Biochemist: The target is a bacterial PEGA domain-containing protein, with this sequence: MEFFTVSCLRRGRVSVDGLYQGENKTGGTLKVFQCRAGLHDVSLECKIGQKCREMTQRVLISGTNAIVPLVIGFVCEVQDGSDLERH

The starting antibody Fv, numbered sequentially along each chain, is: VH: QVQLVQSGAEVKKPGASVKVSCKASGYTFTDATINWVRQATGQGLEWMGGMEIGQGLIGYAQKFQGRVTMTTNTAISTAYMELSSLRSEDTAVYYCVRLVLIYEGGNILLRFDPWGQGTLVTVSS VL: QSVLTQPPSASGTPGQRVTISCSGSSSLGGYNLVSWYQQLPGTAPKLLIYSNNIRASGVPDRFSGSKSGTSASLAIGGLQSEDEADYYCAALVPGPHGGIVFGGGTRLTVL

This is the structural model for those sequences.
């Protein structure tokens, strides 16, 4: 059994291989997730402002520990389309 | 105030077991991990393992696997560490310590705070 | 195999600046954060520094921490007699044989 956390500036919904597992944090504390060893698609769906965004990383998860879990980081920053007008 | 208060000193014979308690107060017990760290007289700190309380997830240090058992009673905010098959080299002060898994800057904070007062376990024939 | 190596002792006179090193090859690389603990004689350890350089609440600003590559340092400026203690670094070491690792400790003597 392997153990990981999903770090992001915002709270979001975590899925592993398309199956919902829970939110990444509660009250600022990261939730520790479990999976079998191997390659997994880890997804985070978080809200940035009024937008929902889902991000996925394909991660090899092995050699982990419940107290020292793997940290899978997501960048939950979204820029308004107005920033693109400054080209 | 966040506090961890441990059970009193124990004297044991080789081959016996000891169970040390750690009562937490001043925070939501299920929001953190409780870890156990021991220190033999005049020696350094040695992590034994811990439990993420909310999910009941346990990680034991490899050295102690098979001899250590960590349990909780969440109704009274108390963690327990039991060490079996005691030897003289298990004579040490045993500390419980809180570790909060907090995301900051893309990393989990390694922040052991607070520590319990320690429980001296003496193993002698 | 990751071991945090500290000098076994350090010393200084009141008012001096003393540094205590903590060296670990793989255990301090990348994103690994270091914390430092002070242990006064006969007492439990106390959190001093976390996240490499952030002082815990109530810790005087003469204590500072830093990390570069696979090495970390605790610095104590304006050394005082009450700083005589044992000092430990700690880090998270991932992997099935990993966990939480403490350095061997440094006994600081104030002369």
């Amino acid at each position: 059994m392997e153990f990981f956390t999903v770090s992001c500036l915002r709270r979001g919904r975590v899925s592993v291989d398309g199956l919902y597992q829970g939110e990444n944090k509660t009250g600022g504390t990261l939730k520790v997730f479990q999976c079998r060893a191997g390659l997994h698609d880890v997804s985070l769906e978080c809200k940035i402002g009024q937008k929902c965004r889902e991000m996925t990383q394909r991660v090899l998860i092995s050699g982990t520990n419940a107290i020292v879990p793997l940290v899978i980081g997501f960048v939950c920053e979204v820029q308004d389309g107005s920033d693109l007008e400054r080209h | 105030q966040v506090q961890l208060v441990q059970s009193g000193a124990e004297v044991k014979k080789p081959g016996a077991s000891v169970k040390v308690s750690c009562k937490a107060s001043g925070y939501t017990f299920t929001d953190a991990t409780i870890n156990w760290v021991r220190q033999a007289t005049g020696q350094g700190l040695e992590w034994m393992g811990g439990m993420e309380i909310g999910q009941g997830l346990i990680g034991y240090a490899q050295k102690f696997q098979g001899r250590v058992t960590m349990t909780t009673n969440t109704a009274i905010s108390t963690a327990y560490m039991e060490l079996s098959s005691l030897r003289s080299e298990d004579t040490a002060v045993y500390y419980c310590v809180r570790l909060v898994l907090i995301y900051e800057g893309g990393n989990i904070l390694l922040r052991f705070d607070p520590w319990g007062q320690g429980t001296l376990v003496t193993v002698s024939s | 195999q990751s071991v945090l190596t500290q000098p076994p002792s350090a010393s200084g006179t009141p008012g001096q600046r003393v540094t205590i090193s903590c060296s670990g090859s793989s255990s301090l690389g990348g994103y690994n954060l270091v914390s430092w603990y002070q242990q006064l004689p006969g007492t439990a350890p106390k959190l001093l520094i976390y996240s490499n350089n952030i002082r815990a609440s109530g810790v005087p600003d003469r204590f500072s921490g830093s990390k570069s590559g696979t090495s970390a340092s605790l610095a104590i400026g304006g050394l005082q007699s009450e700083d005589e203690a044992d000092y430990y670094c700690a880090a998270l070491v991932p992997g099935p044989h990993g966990g939480i690792v403490f350095g061997g400790g440094t006994r600081l003597t104030v002369l």

Structural biologist: Every structure and outcome here is computed, not measured in an assay.

Biochemist: Does predicted binding rise after heavy-chain Asn107→Arg, in CDR-H3?

Structural biologist: Yes, it rises sharply, and this mutant becomes the reference. Neither side chain makes steady contact with the target. Elsewhere, heavy-chain Gln55 and Leu57 gain a hydrogen bond and packing, respectively, with target Gln34, and heavy-chain Ile102 meets target Gly28. The effect looks indirect, perhaps through loop shape.

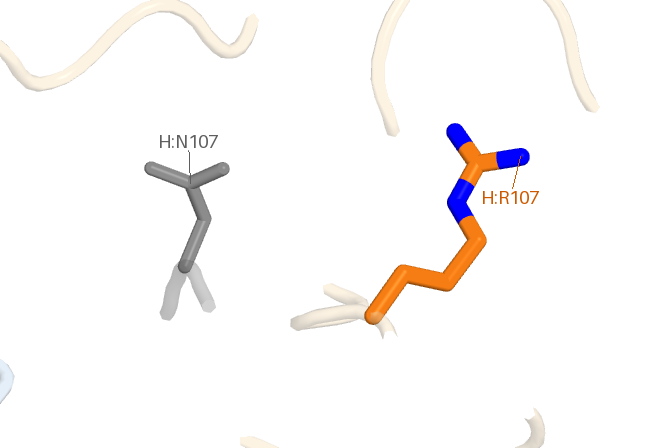
Heavy-chain Asn107→Arg, with the old binder overlaid on the new pose, the old side chain gray and the new orange; target residues, blue in close-ups, are too distant to appear. The close-ups each come from a single predicted structure, whose polar contacts are dashed; the description keeps to bonds found in a majority of the models.

Biochemist: Suppose we introduce heavy-chain Val100→Ala in the same loop. Is binding predicted to drop?

Structural biologist: No, it's predicted to stay about level, so the reference stands. Valine rests against target Thr29 and alanine loses that contact, which suggests it contributes little.

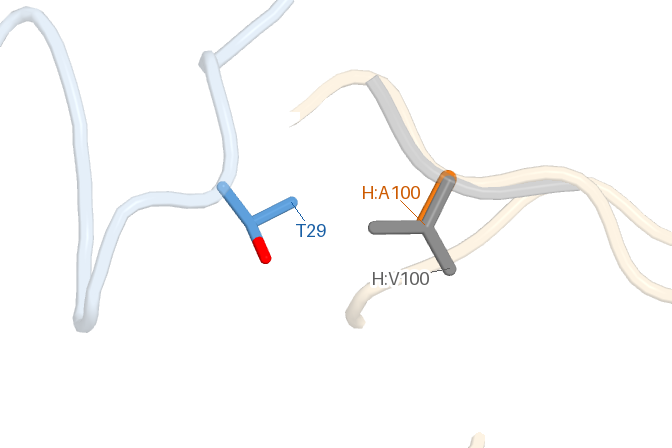
Heavy-chain Val100→Ala beside target Thr29.

Biochemist: Is predicted binding worse or better with light-chain Gly99→Val, in CDR-L3?

Structural biologist: Much worse. Glycine grazes target Asn65 and Val68, valine only Val68. The pose shifts: heavy-chain Tyr103 gains packing on target Thr5, Pro69 and Val71, but heavy-chain Gln55 loses its hydrogen bonds to target Val32 and Gln34. A side chain here may disturb how the antibody sits.

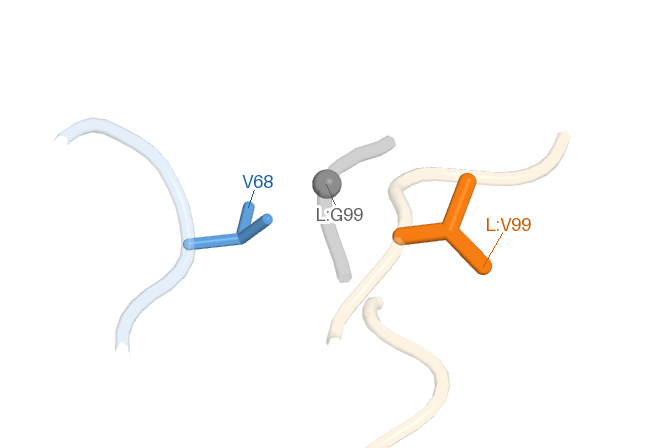
Light-chain Gly99→Val near target Val68, with the old binder overlaid on the new pose.

Biochemist: What's the predicted verdict on light-chain Pro94→Leu, also in CDR-L3?

Structural biologist: Unfavorable: much weaker binding. Proline only brushes target Asn65 and Val68, while leucine packs against Val68. However, light-chain Tyr31 loses its own packing there and its hydrogen bond to the backbone of target Pro69, and the heavy-chain Gln55 bond to target Gln34 goes too. Proline's compact, rigid ring probably helps organize this area.

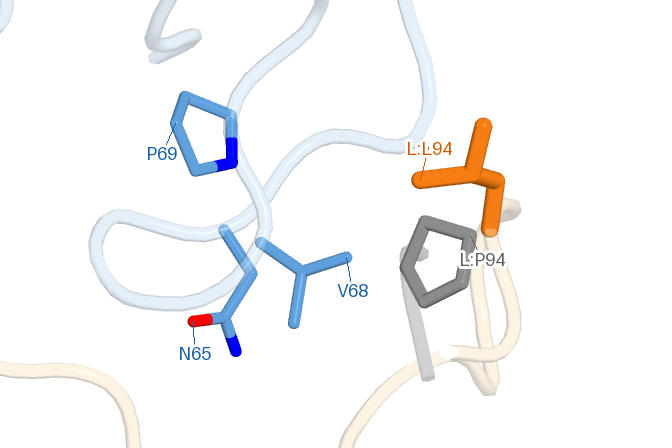
Light-chain Pro94→Leu with target Asn65, Val68 and Pro69.

Biochemist: Next door, does light-chain Gly95→Leu raise predicted binding?

Structural biologist: No, it falls steeply. The glycine's backbone hydrogen-bonds to target Asn65, whereas the mutant can't be placed reliably on the target. That close approach may need glycine's small size or backbone freedom.

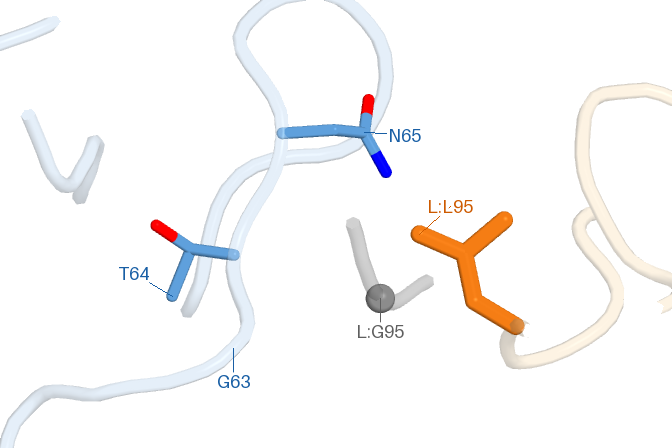
Light-chain Gly95→Leu overlaid on the reference pose, with target Gly63, Thr64 and Asn65.

Biochemist: Assume light-chain Gly98→His in that loop. Is binding expected to drop?

Structural biologist: Yes, a large drop is predicted. Glycine only skims target Asn65, yet histidine leaves no dependable binding pose. So faint a contact doesn't explain the loss; crowding or an altered turn might.

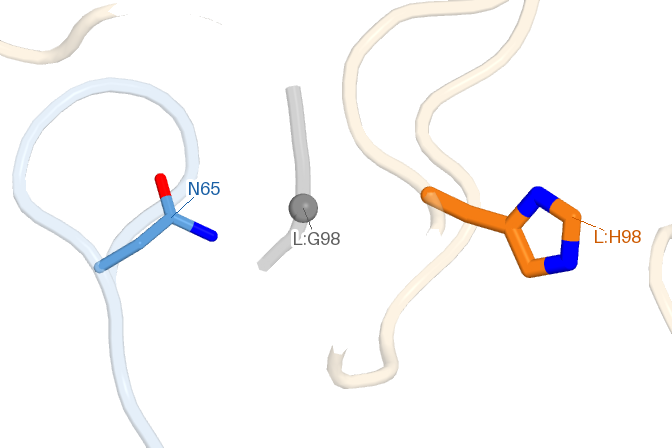
Light-chain Gly98→His overlaid on the reference pose, beside target Asn65.

Biochemist: Is modelled binding worse or better with heavy-chain Ile108→Arg, in CDR-H3?

Structural biologist: Worse. Isoleucine packs on target Val71. Arginine keeps that and adds packing and a hydrogen bond at the backbone of target Pro69, but heavy-chain Gln55 and Leu57 lose target Gln34, and Leu57 also loses target Phe3. The local gain seems to cost more elsewhere, and a charge may suit this nonpolar patch poorly.

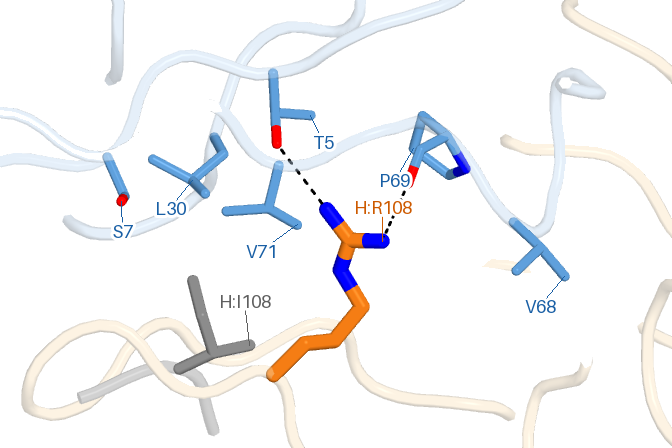
Heavy-chain Ile108→Arg among target Thr5, Ser7, Leu30, Val68, Pro69 and Val71.

Biochemist: What's the computed verdict on light-chain Tyr31→Leu, in CDR-L1?

Structural biologist: Unfavorable: weaker binding. Tyrosine lies against target Val68, Pro69 and Val71 and hydrogen-bonds to the Pro69 backbone. Leucine holds none of these contacts, presumably because it lacks the reach, broad ring and hydroxyl.

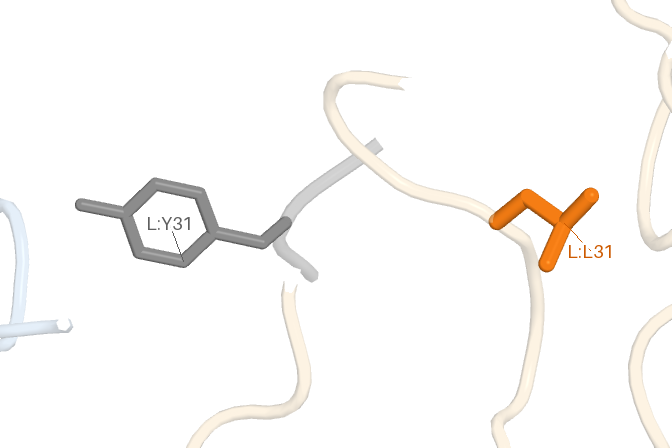
Light-chain Tyr31→Leu, with the old binder overlaid on the new pose and no target residue near enough to draw.

Biochemist: Does predicted binding go up with heavy-chain Val100→Tyr?

Structural biologist: No, it goes down. Tyrosine loses valine's contact with target Thr29 and makes no steady replacement. Alanine loses it too without penalty, so the likelier problem is accommodating a bulky ring in CDR-H3.

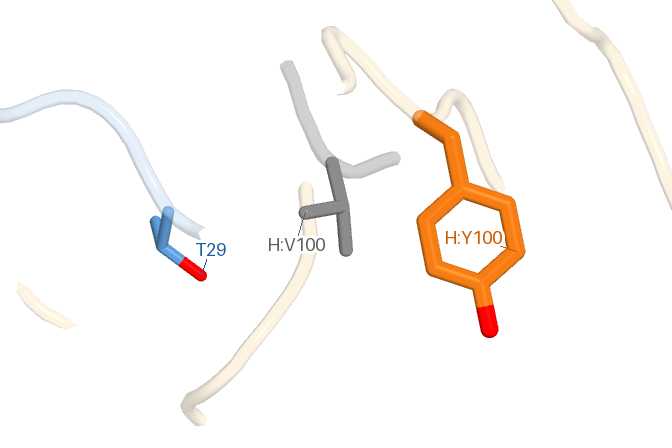
Heavy-chain Val100→Tyr beside target Thr29.

Biochemist: Say we make heavy-chain Leu57→Ile, in CDR-H2. Is binding predicted to drop?

Structural biologist: No, it should stay roughly level, and the reference keeps leucine. Both residues pack on target Phe3 and Gln34, and isoleucine trades target Val32 for Ala66. This patch apparently accepts either shape of a medium hydrophobic side chain.

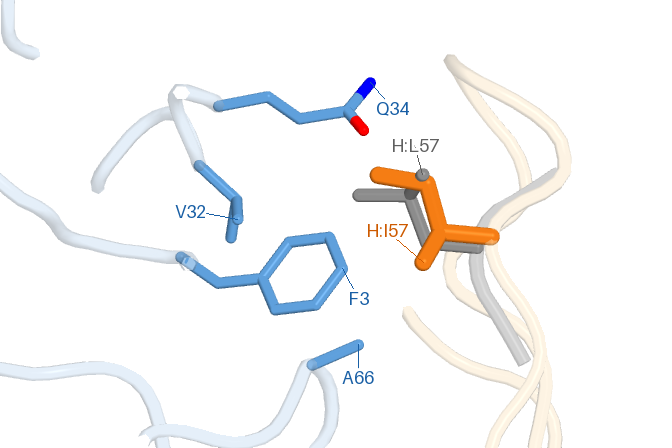
Heavy-chain Leu57→Ile with target Phe3, Val32, Gln34 and Ala66.

Biochemist: Is predicted binding worse or better with heavy-chain Tyr103→Ile, in CDR-H3?

Structural biologist: Neither; it's essentially unchanged, so tyrosine stays. It packs on target Ser7, Cys8, Leu9 and Leu30, and its backbone hydrogen-bonds to target Lys25 and Gly28. Isoleucine keeps only Ser7 and Leu30 and adds target Val71. Heavy-chain Leu101 also loses its backbone bond to target Leu30, but heavy-chain Ile108 gains target Val68 and Pro69. The new hydrophobic packing may offset the losses.

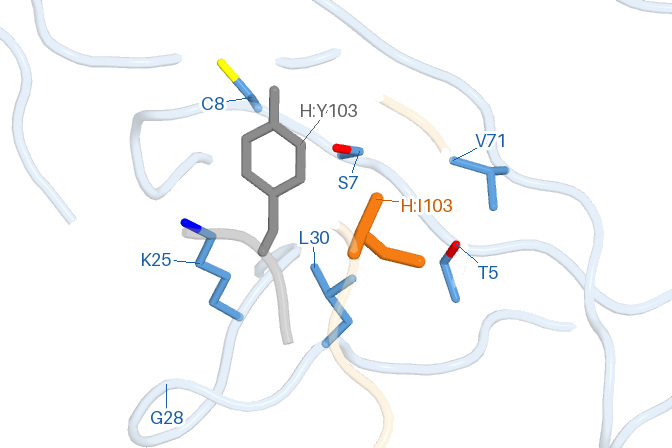
Heavy-chain Tyr103→Ile among target Thr5, Ser7, Cys8, Lys25, Gly28, Leu30 and Val71.

Biochemist: What's the predicted verdict on light-chain Tyr31→Met?

Structural biologist: Unfavorable: binding weakens. Like leucine, methionine loses the packing on target Val68, Pro69 and Val71, along with the hydrogen bond. Hydrophobicity alone seems insufficient, though these mutants don't separate the ring's contribution from the hydroxyl's.

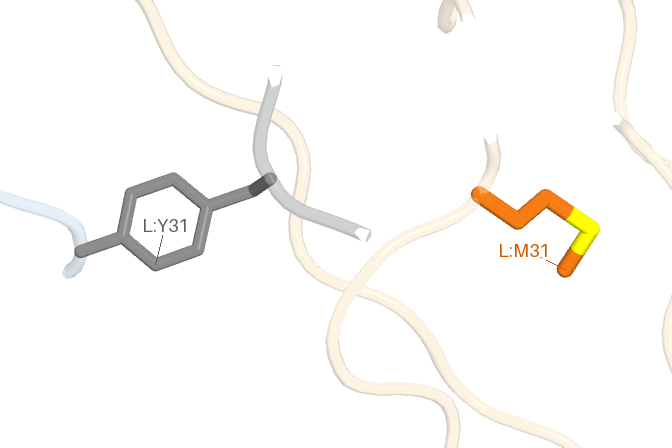
Light-chain Tyr31→Met, with the old binder overlaid on the new pose and no target residue within drawing range.

Biochemist: Does computed binding rise after heavy-chain Gly50→Pro, in CDR-H2?

Structural biologist: No, it falls a long way. Glycine makes glancing contact with target Ile67, and with proline no reliable pose emerges. Proline restricts the backbone and removes its amide hydrogen, so it may distort the antibody next to that isoleucine.

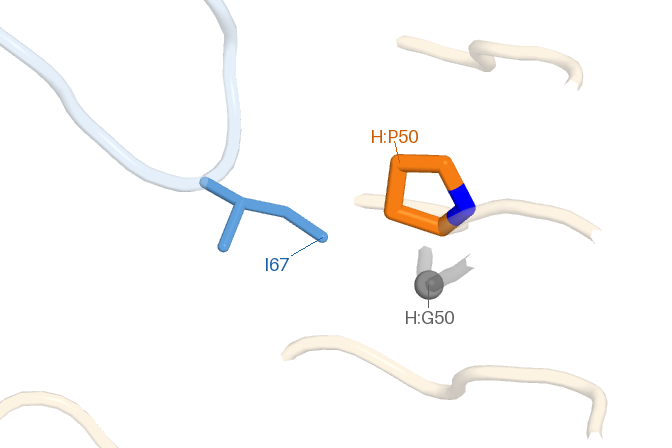
Heavy-chain Gly50→Pro beside target Ile67.

Biochemist: Assume light-chain Gly99→Ala. Is binding predicted to drop?

Structural biologist: Yes, though less than with valine. Alanine grazes target Val68 but no longer Asn65, and the pose shifts again. Despite new contacts, including heavy-chain Trp47 on target Val68, heavy-chain Gln55 loses its bonds to target Val32 and Gln34. Even a methyl group seems too much here.

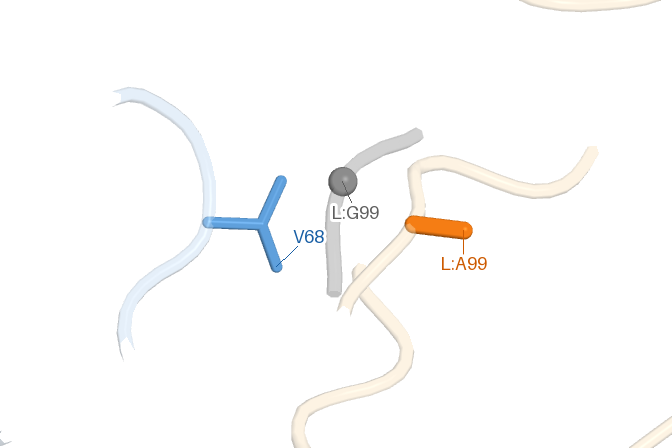
Light-chain Gly99→Ala near target Val68, with the old binder overlaid on the new pose.

Biochemist: Is expected binding worse or better with heavy-chain Leu101→Trp, in CDR-H3?

Structural biologist: Worse. Leucine packs on target Leu30 and Pro69 and forms a backbone-to-backbone hydrogen bond with Leu30. Tryptophan keeps that bond and the Pro69 contact, but swaps packing on Leu30 for target Val68. Leucine's shape probably fits this spot more closely.

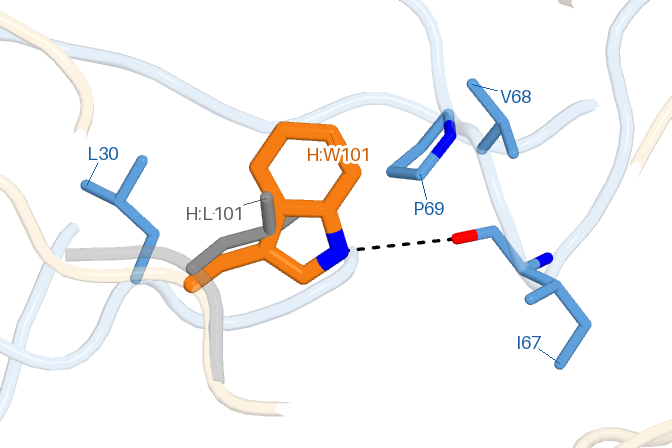
Heavy-chain Leu101→Trp with target Leu30, Ile67, Val68 and Pro69.

Biochemist: And the predicted verdict on heavy-chain Leu101→Ile?

Structural biologist: Strongly unfavorable: much weaker binding, with no trustworthy pose. Isoleucine matches leucine's size but branches nearer the backbone, which might hinder the pairing with target Leu30 that leucine and tryptophan both allow. The swap tolerated at heavy-chain position 57 is costly here.

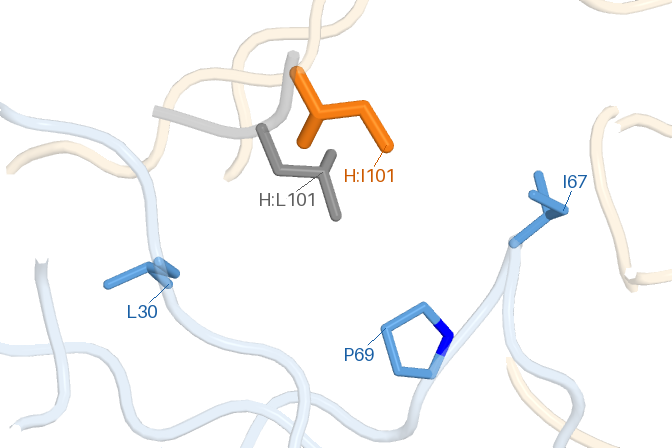
Heavy-chain Leu101→Ile with target Leu30, Ile67 and Pro69.

Biochemist: Does predicted binding rise after light-chain Leu92→Ala, in CDR-L3?

Structural biologist: Yes, it rises, and this mutant, still carrying heavy-chain Arg107, becomes the reference. Both leucine and alanine pack on target Val68, so the contacts don't explain the gain. A smaller side chain may ease crowding around that valine.

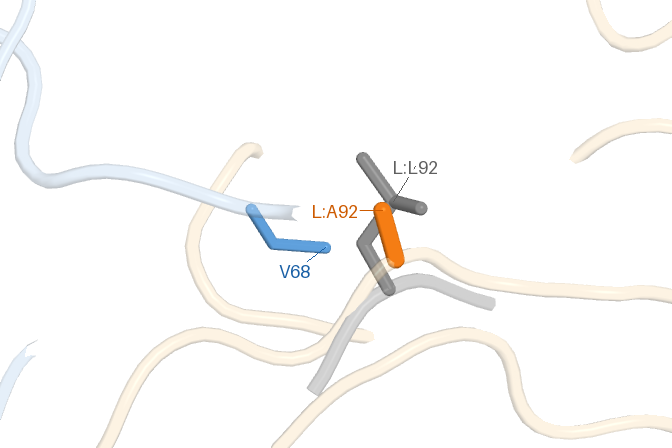
Light-chain Leu92→Ala beside target Val68.

Biochemist: Suppose we add heavy-chain Ile102→Lys, in CDR-H3. Is binding predicted to drop?

Structural biologist: No, it's predicted to rise, making this the new reference. Isoleucine touches target Gly28, while lysine packs on both Gly28 and Thr29. Its long, flexible chain may lie along this small, fairly polar target loop with the charged tip in water. No salt bridge appears.

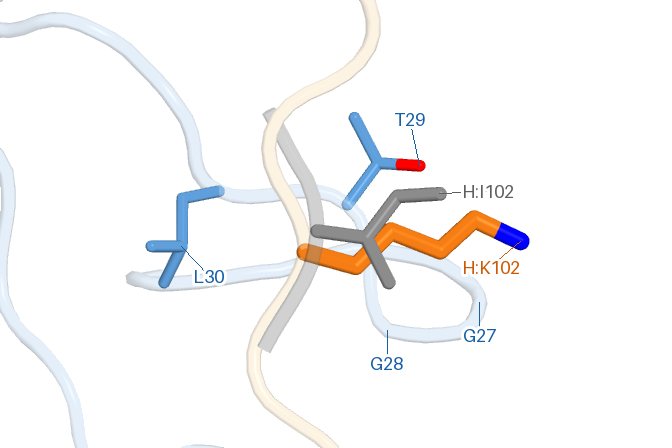
Heavy-chain Ile102→Lys with target Gly27, Gly28, Thr29 and Leu30.

Biochemist: Which design comes out best overall?

Structural biologist: The one combining heavy-chain Asn107→Arg/Ile102→Lys with light-chain Leu92→Ala. It's predicted to bind far better than the start, with a confidently modelled interface. Its sequence is: VH: QVQLVQSGAEVKKPGASVKVSCKASGYTFTDATINWVRQATGQGLEWMGGMEIGQGLIGYAQKFQGRVTMTTNTAISTAYMELSSLRSEDTAVYYCVRLVLKYEGGRILLRFDPWGQGTLVTVSS VL: QSVLTQPPSASGTPGQRVTISCSGSSSLGGYNLVSWYQQLPGTAPKLLIYSNNIRASGVPDRFSGSKSGTSASLAIGGLQSEDEADYYCAAAVPGPHGGIVFGGGTRLTVL

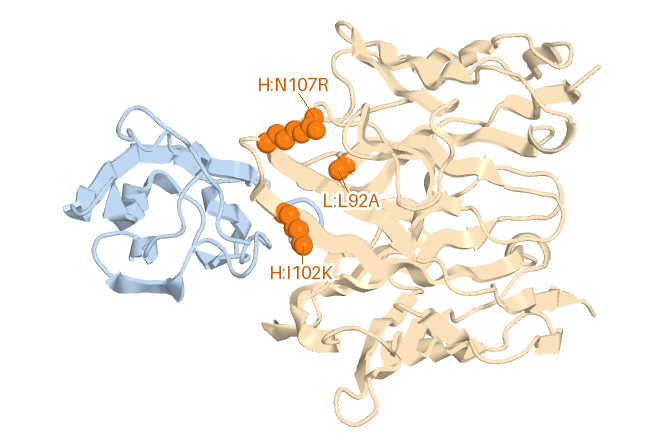
The whole final complex, with the target pale blue, the binder pale orange and side chains that differ from the start as orange spheres.

Biochemist: What does this target want from a binder?

Structural biologist: The predictions favor close-fitting cover of its hydrophobic stretch from Ile67 to Val71. Heavy-chain Thr33 and Trp47 meet target Ile67, and heavy-chain Ile108 suits target Val71 better than arginine does. Light-chain Tyr31 supplies both a ring and a hydrogen bond, while light-chain Ala92 and Pro94 sit compactly against target Val68.

Along target Gly28 to Leu30, they favor backbone pairing with CDR-H3, with leucine at heavy-chain 101 and lysine at 102. Heavy-chain 103 accepts tyrosine or isoleucine, and arginine at 107 seems to help indirectly. Near target Phe3, heavy-chain 57 takes leucine or isoleucine, beside the Gln55 hydrogen bond to the backbone of target Val32.

The predictions argue against replacing light-chain glycines 95, 98 and 99 near target Asn65, putting leucine at light-chain 94, or using aliphatic stand-ins for light-chain Tyr31. In the heavy chain, they disfavor proline at 50, bulky rings at 100 or 101, and isoleucine at 101. An added contact is worth little here if it unsettles the rest of the interface.